The target is a histidine triad (HIT) protein from Sporomusaceae.

Target sequence: MDTICITCRIINKEVIPPGGIIYKNNFVILHHCLDINIGGYFILSPVRHVEGLEQLEPEELSQIANLSKAIIEVLIKEKDIDRVYILSLGEETSHFHFHLFPRYKWMLDFPSEDICTNNKIDGGKLFSFIRNKYKVDKQELFDNRLLKILNSVREWADL

Starting minibinder sequence: REIIEEEDGVTVRVVEEDGVVTITVQDPHGDLVIFEYRRSSDDGDFDDDDLFDDTVRFTIKFLLALFRLLDDAYRRRQ

Here is the predicted structure of the unmutated complex.
């Protein structure tokens, strides 16, 4: 059976995420989320197909942490982004990955039943709500805001 | 089952339900790290009273490191 892992297909250039592969070295790959129309929503993965955090080698862990820091610093410079969530949820693909999810200020304006638990923002609930509401075909993710954020990340990667 | 620990304003919450472990690290400022994985139930669980097994402990350590990077980045923006 050919590889059905979407991350491996991106690495092999069989699937092209919005803006292409943003950064890749021997250990890690960074690309934009494929099917959620939220600019700046990145996916960070080891290049090696591993399925759990405990399977990562020390250099892979170090590279994931370092790249996460760099991406977060770029994202929070955008005034409309209030916070960045880091999530690993394990059920959409077997290839281990982190979601680097930008929480935009406008996301907090949805009704409490959609984003809150006990009258407080519930980050997991908000994340799930936004993903469901903004799920789209891949071609709809490419806009001017996405390009601006992608260019900022690429400038970091040239350092 | 559920364990909540709090240190220096940072809350670590570990929840296990139906073989899925969810670990949440957050603070009042709204920073959030969540890691969720399915724990193997095939290994025989006679002594599965300790929610904090080696995998959970390793995961918390790594997530706290990521959380501190996030918190530091936010502080530098201000």

Every structure here is a model, and whether a change strengthens, weakens or preserves binding is computed rather than measured.

The first design makes the substitutions V33L/F62M/R77L in the starting binder, the current lead. V33 touches target I86, F62 sits against target L53, L61 and F98, and R77 hydrogen-bonds to the backbone of target I76. Is the predicted effect on affinity enhancing, neutral or detrimental?

Strongly detrimental. L33 keeps its contact, but M62 no longer reaches target F98, and L77 rests on target E73 and I76 without the hydrogen bond. Either loss could contribute.

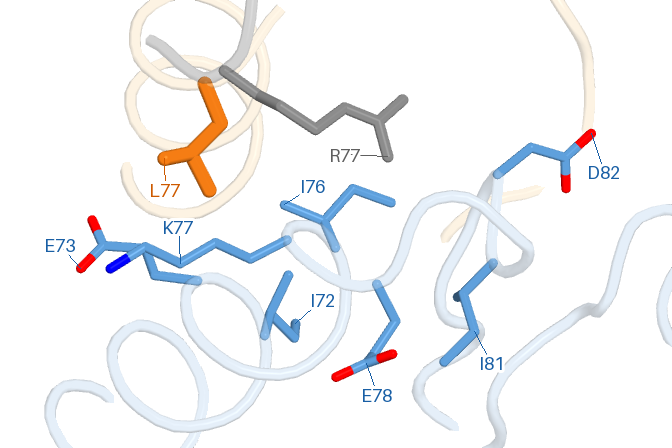
R77L near target E73, I76 and E78, with the old side chain gray, the new one orange and target residues blue. Throughout, dashed lines are the polar contacts of just the one model drawn; the text follows the consensus of the predictions, so the two can differ.

Binder L32 lies against target Y85 and G123, L66 against target A65, I86 and F98, and Y74 against target R83. True or false: L32Q/L66H/Y74S weakens predicted binding.

True, and by a wide margin. The model finds no reliable placement for the binder. Putting polar side chains at these packing positions probably costs too much nonpolar contact.

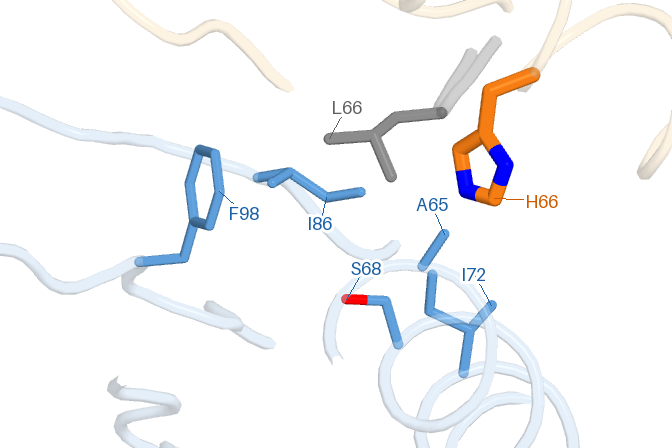
L66H, laid onto the earlier design's pose, near target A65, I86 and F98.

D31S/F62E/L66M replaces the binder's salt bridge partner for target R83, along with the residues flanking target F98. Is it predicted to bind better than the current lead, worse, or the same?

Much worse, with no dependable pose. Burying a glutamate among target L53, L61 and F98 is a plausible cause, though the other substitutions may share the blame.

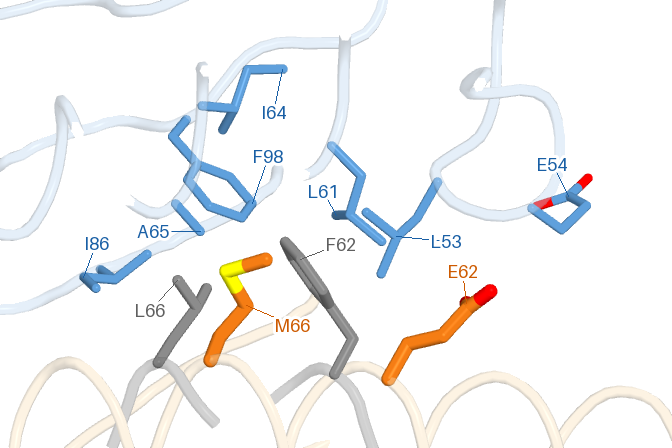
L66M and F62E near target L53, L61, A65, I86 and F98.

L70, on the binder's helix, touches target I72. How does L70Q change predicted affinity?

It probably leaves it about unchanged, and the lead stays. Q70 still touches target I72 and adds a hydrogen bond to the backbone of target V84, which may offset the cost of burying an amide.

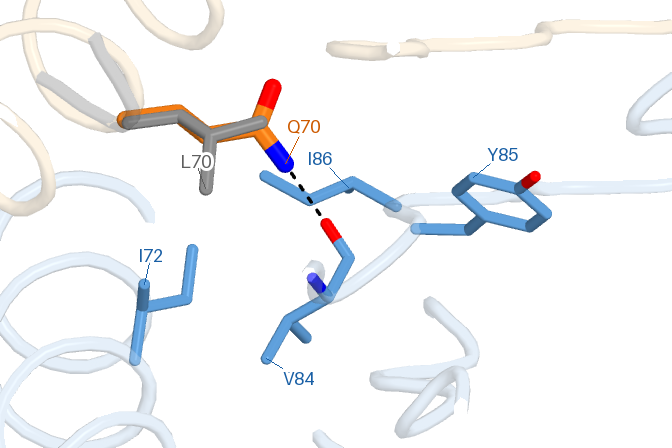
L70Q near target I72, V84 and I86.

Binder E36 pairs its backbone with target S88 and touches target L89. L69 rests on target A65 and K69, while A73 only grazes the same target helix. Classify the predicted effect of E36I/L69M/A73E: enhancing, neutral or detrimental?

Heavily detrimental. I36 and M69 preserve the old contacts, but the new glutamate lands beside the target's own E73, suggesting repulsion. Binder L32 also slips away from target Y85 and G123.

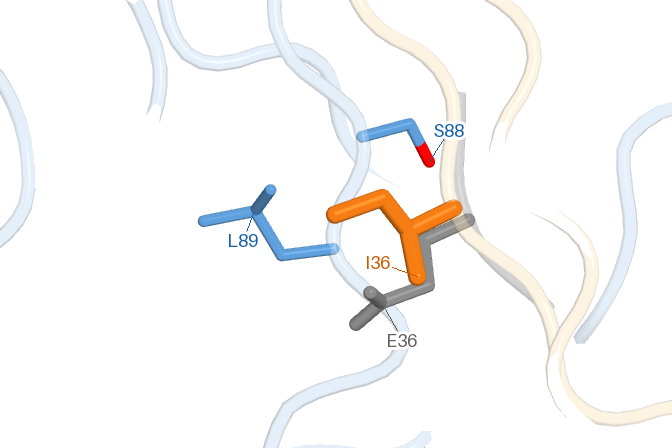
E36I near target S88 and L89.

E36F/Y74F/R77E alters binder residues that meet target L89, R83 and I76, respectively. True or false: the result is a weaker binder in the prediction.

True, far weaker, and its position on the target is uncertain. Glutamate at 77 may be unwelcome where arginine donated a hydrogen bond to the target backbone, but its effect cannot be separated from that of the phenylalanines.

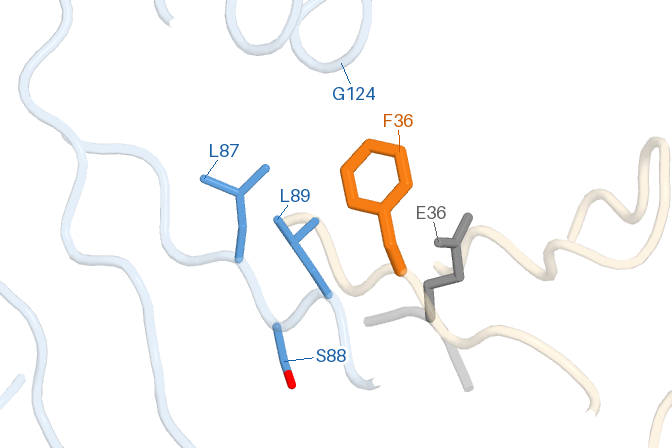
E36F near target L87, S88 and L89.

Binder L32 touches target Y85 and G123 while its backbone pairs with target I86. Is L32E alone expected to bind better than the current lead, worse, or the same?

Far worse, with no convincing complex. This spot appears to need a nonpolar side chain: a carboxylate would shed water to sit there, and would lie near the target's acidic D122.

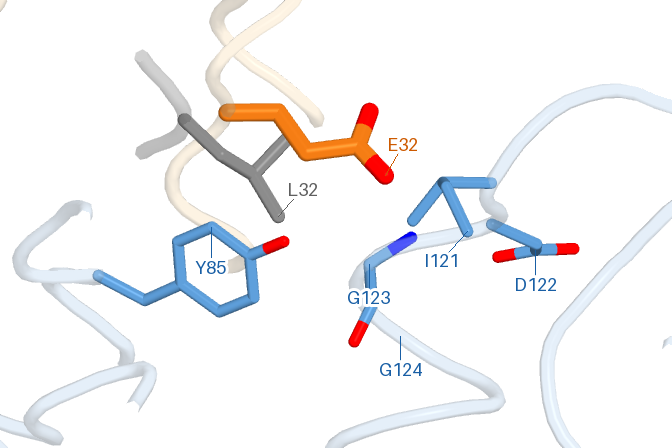
L32E, laid onto the earlier design's pose, near target Y85, D122 and G123.

Binder F35 contacts target L53, S88 and F96, A65 has no stable partner, and R77 bonds to the backbone of target I76 while lying near the positive target R83. How does F35L/A65E/R77K change predicted affinity?

It probably raises it, and this design becomes the current lead. K77 keeps the hydrogen bond without crowding target R83, which now forms a salt bridge with binder D27 instead of D31. L35 touches only target S88 in this model, and E65 has no steady contact. Reduced repulsion may help, but no substitution can be credited alone.

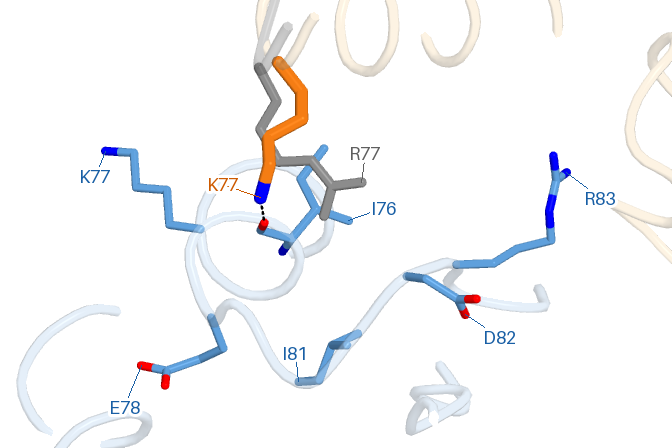
R77K near target I76, E78, I81 and R83.

In the new lead, D27 pairs with target R83, L35 touches target S88, and E36 makes backbone hydrogen bonds with target S88 and G90. Is D27E/L35N/E36Q predicted to be enhancing, neutral or detrimental?

Detrimental. E27 gives up the salt bridge, although binder D31 takes it back, and Q36 loses the bond to target G90. N35 hydrogen-bonds to target S88, which may not repay placing a polar group near target L53 and F96.

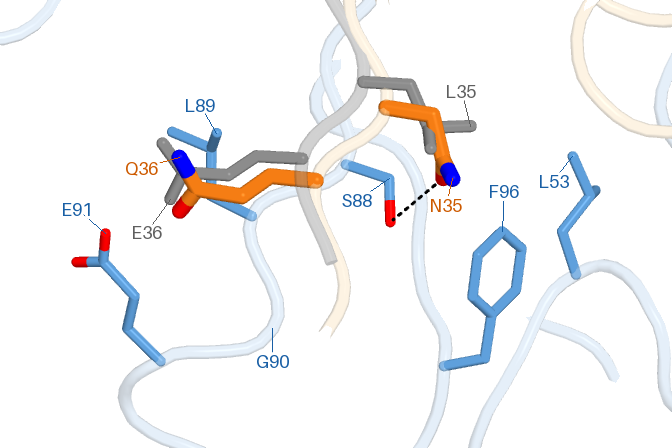
E36Q and L35N near target L53, S88, L89 and F96.

Binder L32 now leans on target R83, T55 brushes target E54, and L66 fits against target A65, I86 and F98. True or false: L32T/T55I/L66I lowers predicted affinity.

True, sharply, and no trustworthy pose emerges. Threonine is shorter and more polar than leucine, and isoleucine branches closer to the backbone, so packing may suffer at 32, 66 or both.

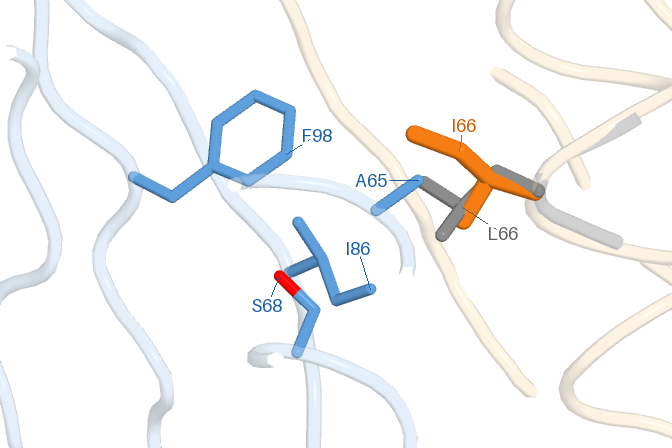
L66I near target A65, S68, I86 and F98.

Binder E36 lies against target L89, its backbone bonded to target S88 and G90. Is E36R predicted to bind better than the current lead, worse, or the same?

Better, so it becomes the lead. R36 keeps the pairing with target S88 and the contact with L89, and adds a salt bridge to target E91. Reversing the charge near this acidic loop residue is the likely benefit. Elsewhere, binder D31 resumes its salt bridge with target R83, and L32 returns to target Y85.

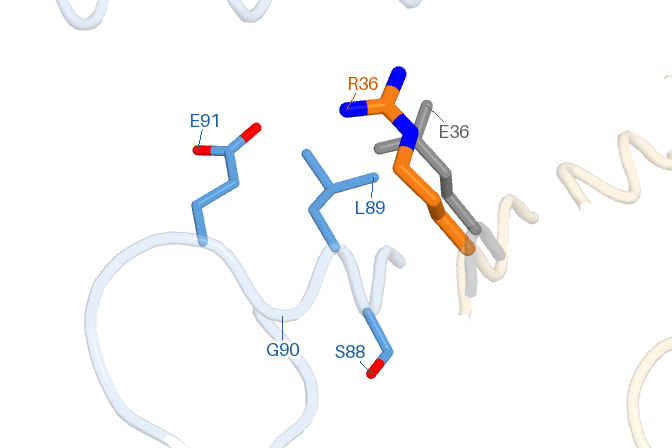
E36R near target S88, L89, G90 and E91.

Binder K61 and R68 make no lasting target contact, whereas Y74 lies against target R83. How does K61A/R68K/Y74W change predicted affinity?

It probably lowers it. Positions 61 and 68 stay uninvolved, while W74 trades target R83 for contact with target I72 and a hydrogen bond to the V84 backbone. Binder L35 and F62 both lose target F98, hinting at looser central packing.

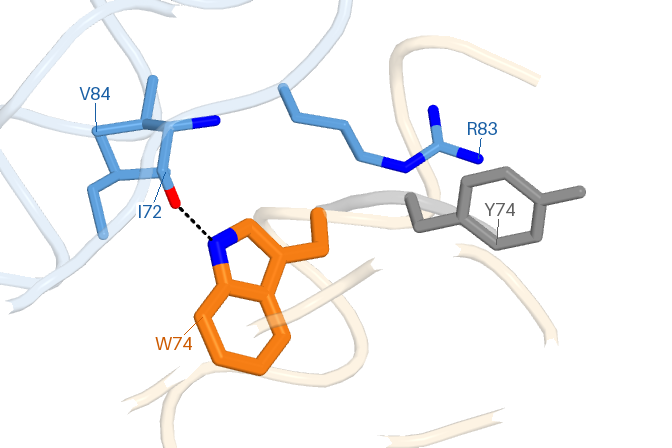
Y74W near target I72, R83 and V84.

The next design takes Y74W alone, again replacing the tyrosine that rests on target R83. Classify its predicted effect: enhancing, neutral or detrimental?

Detrimental. W74 again moves to target I72 and the V84 backbone, so this substitution is enough to produce a decline. Tyrosine's contact with the arginine seems worth more than the larger ring's new interactions.

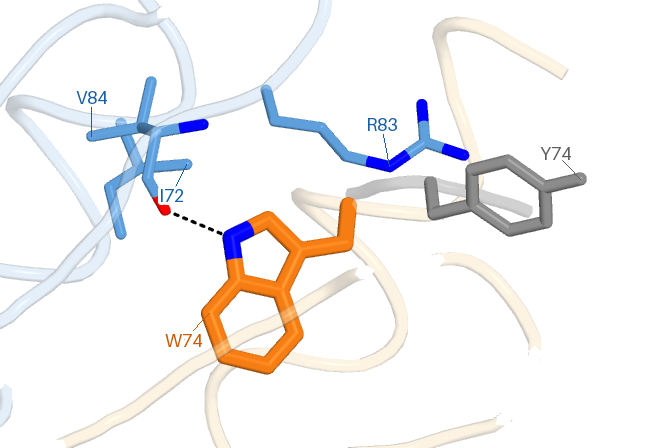
Y74W on its own, near target I72, R83 and V84.

Binder I34 touches target L87 and pairs its backbone with target I86 and S88. True or false: I34L makes the predicted binding weaker.

True, much weaker. L34 retains all those interactions, so its contacts do not explain the drop, although binder F62 loses target I64 and K77 loses a bond to the backbone of target E78. Isoleucine's stronger preference for β-strands may matter.

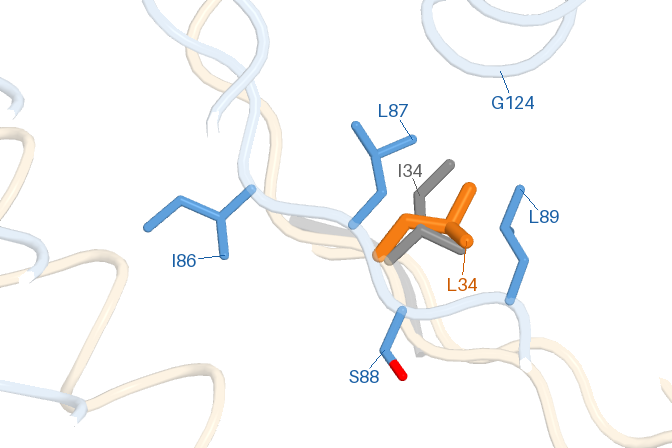
I34L near target I86, L87 and S88.

D53, in a binder loop, has no persistent target contact. Is D53L expected to bind better than the current lead, worse, or the same?

Much worse. The leucine finds no partner either, and the only new feature is binder R76 approaching the like-charged target K69. The contacts offer little explanation; the aspartate may support the binder's own fold.

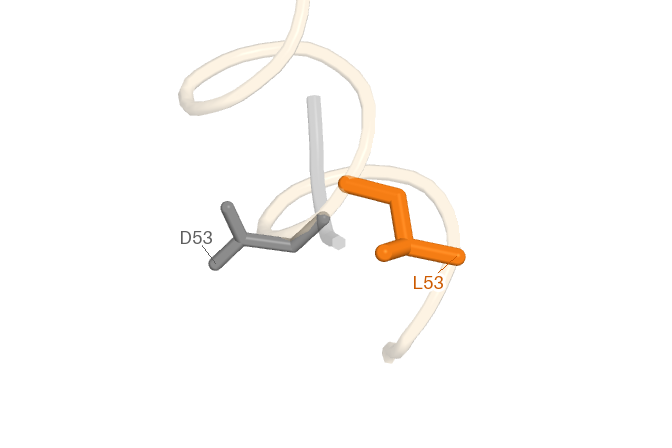
D53L, with no target residue close enough to be drawn.

Binder L69 rests on target A65 and K69. How does L69I change predicted affinity?

It probably makes little difference, and the lead is retained. I69 touches the same residues, suggesting that this spot accepts either shape of nonpolar side chain.

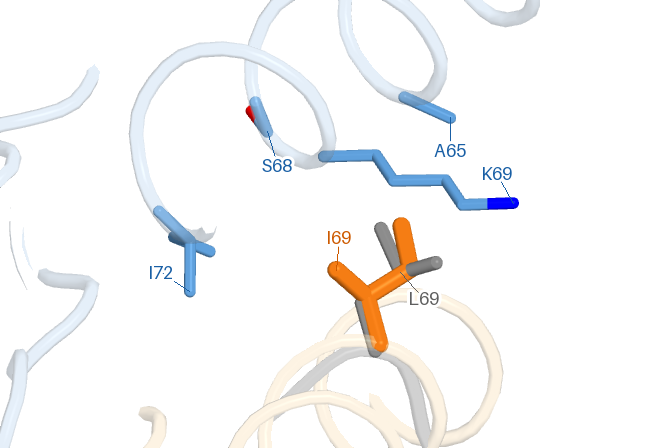
L69I near target A65, S68, K69 and I72.

Binder I34 touches target L87, F62 nestles among target L53, L61, I64 and F98, and Y74 meets target R83. Is the predicted effect of I34W/F62P/Y74S enhancing, neutral or detrimental?

Severely detrimental, leaving the binder without a credible pose. Tryptophan could crowd the strand pairing, proline could disrupt the helix, and serine removes the ring from target R83. Any of these might be responsible.

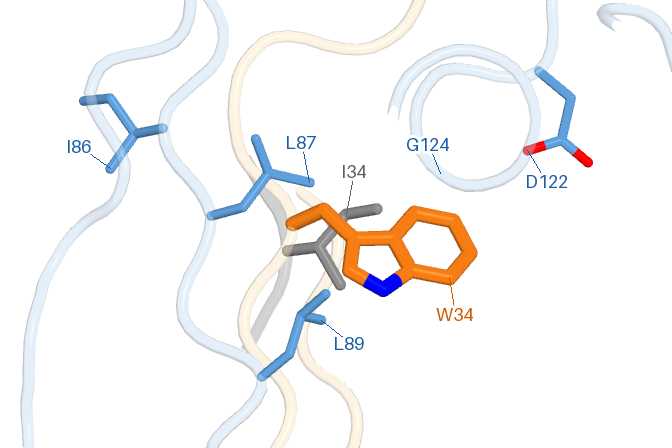
I34W near target I86, L87 and L89.

F62H changes only the binder ring that sits among target L53, L61, I64 and F98. True or false: this weakens predicted binding.

True, greatly. The binder shifts, and H62 leaves that cluster and merely skims target S62. A smaller, polar ring apparently cannot anchor the helix, consistent with the poor predictions for designs carrying methionine, glutamate or proline here.

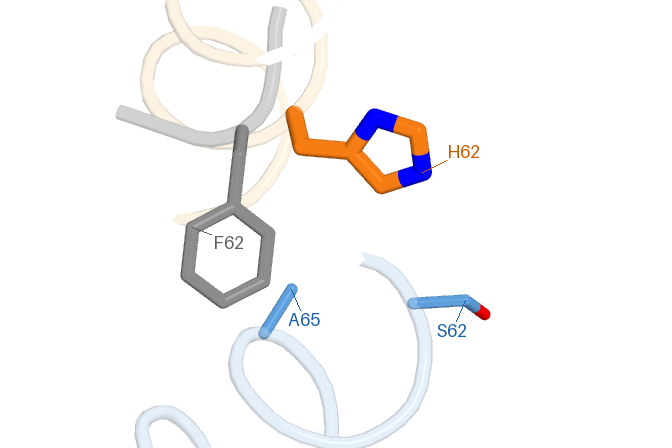
F62H near target S62 and A65, with the old binder laid onto the new pose.

The best design overall carries F35L/E36R/A65E/R77K. It is predicted to bind far better than the starting binder, with a confidently modelled interface.

Final sequence: REIIEEEDGVTVRVVEEDGVVTITVQDPHGDLVILRYRRSSDDGDFDDDDLFDDTVRFTIKFLLELFRLLDDAYRRKQ

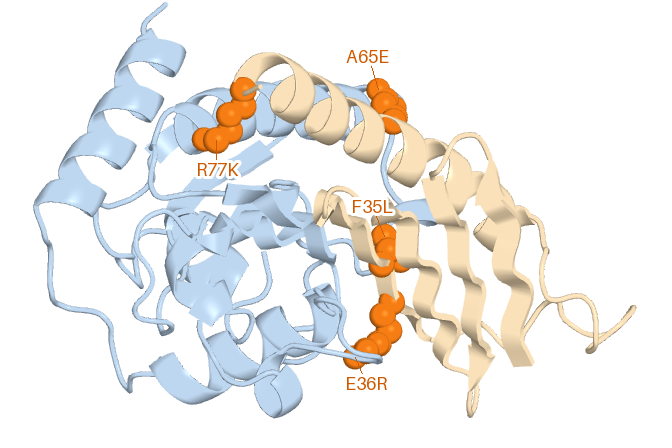
The final complex, with the target pale blue, the binder pale orange and side chains that differ from the start as orange spheres.

The predictions favor a binder that pairs a strand with target I86 and S88 and lays a helix across the neighboring hydrophobic surface. Along the strand, they favor leucine at 32 against target Y85 and G123, isoleucine at 34 against target L87, and arginine at 36 to reach target E91. Nonpolar L35 meets target L53, S88, F96 and F98 in the final model, and acidic D31 pairs with target R83.

On the helix, they favor phenylalanine at 62 and leucine at 66 around target F98, and tyrosine at 74 against target R83. Lysine at 77 bonds to the backbone of target I76, E78 and I81, although it and L35 are supported only as part of a combination. Position 69 tolerates isoleucine, and position 70 glutamine.

The computed results argue against a negative charge at 32, a polar ring at 62, tryptophan at 74 and, less directly, an acid facing target E73. They also favor leaving binder I34 and D53 alone, since even a conservative swap, or one away from the target, can sharply reduce predicted binding.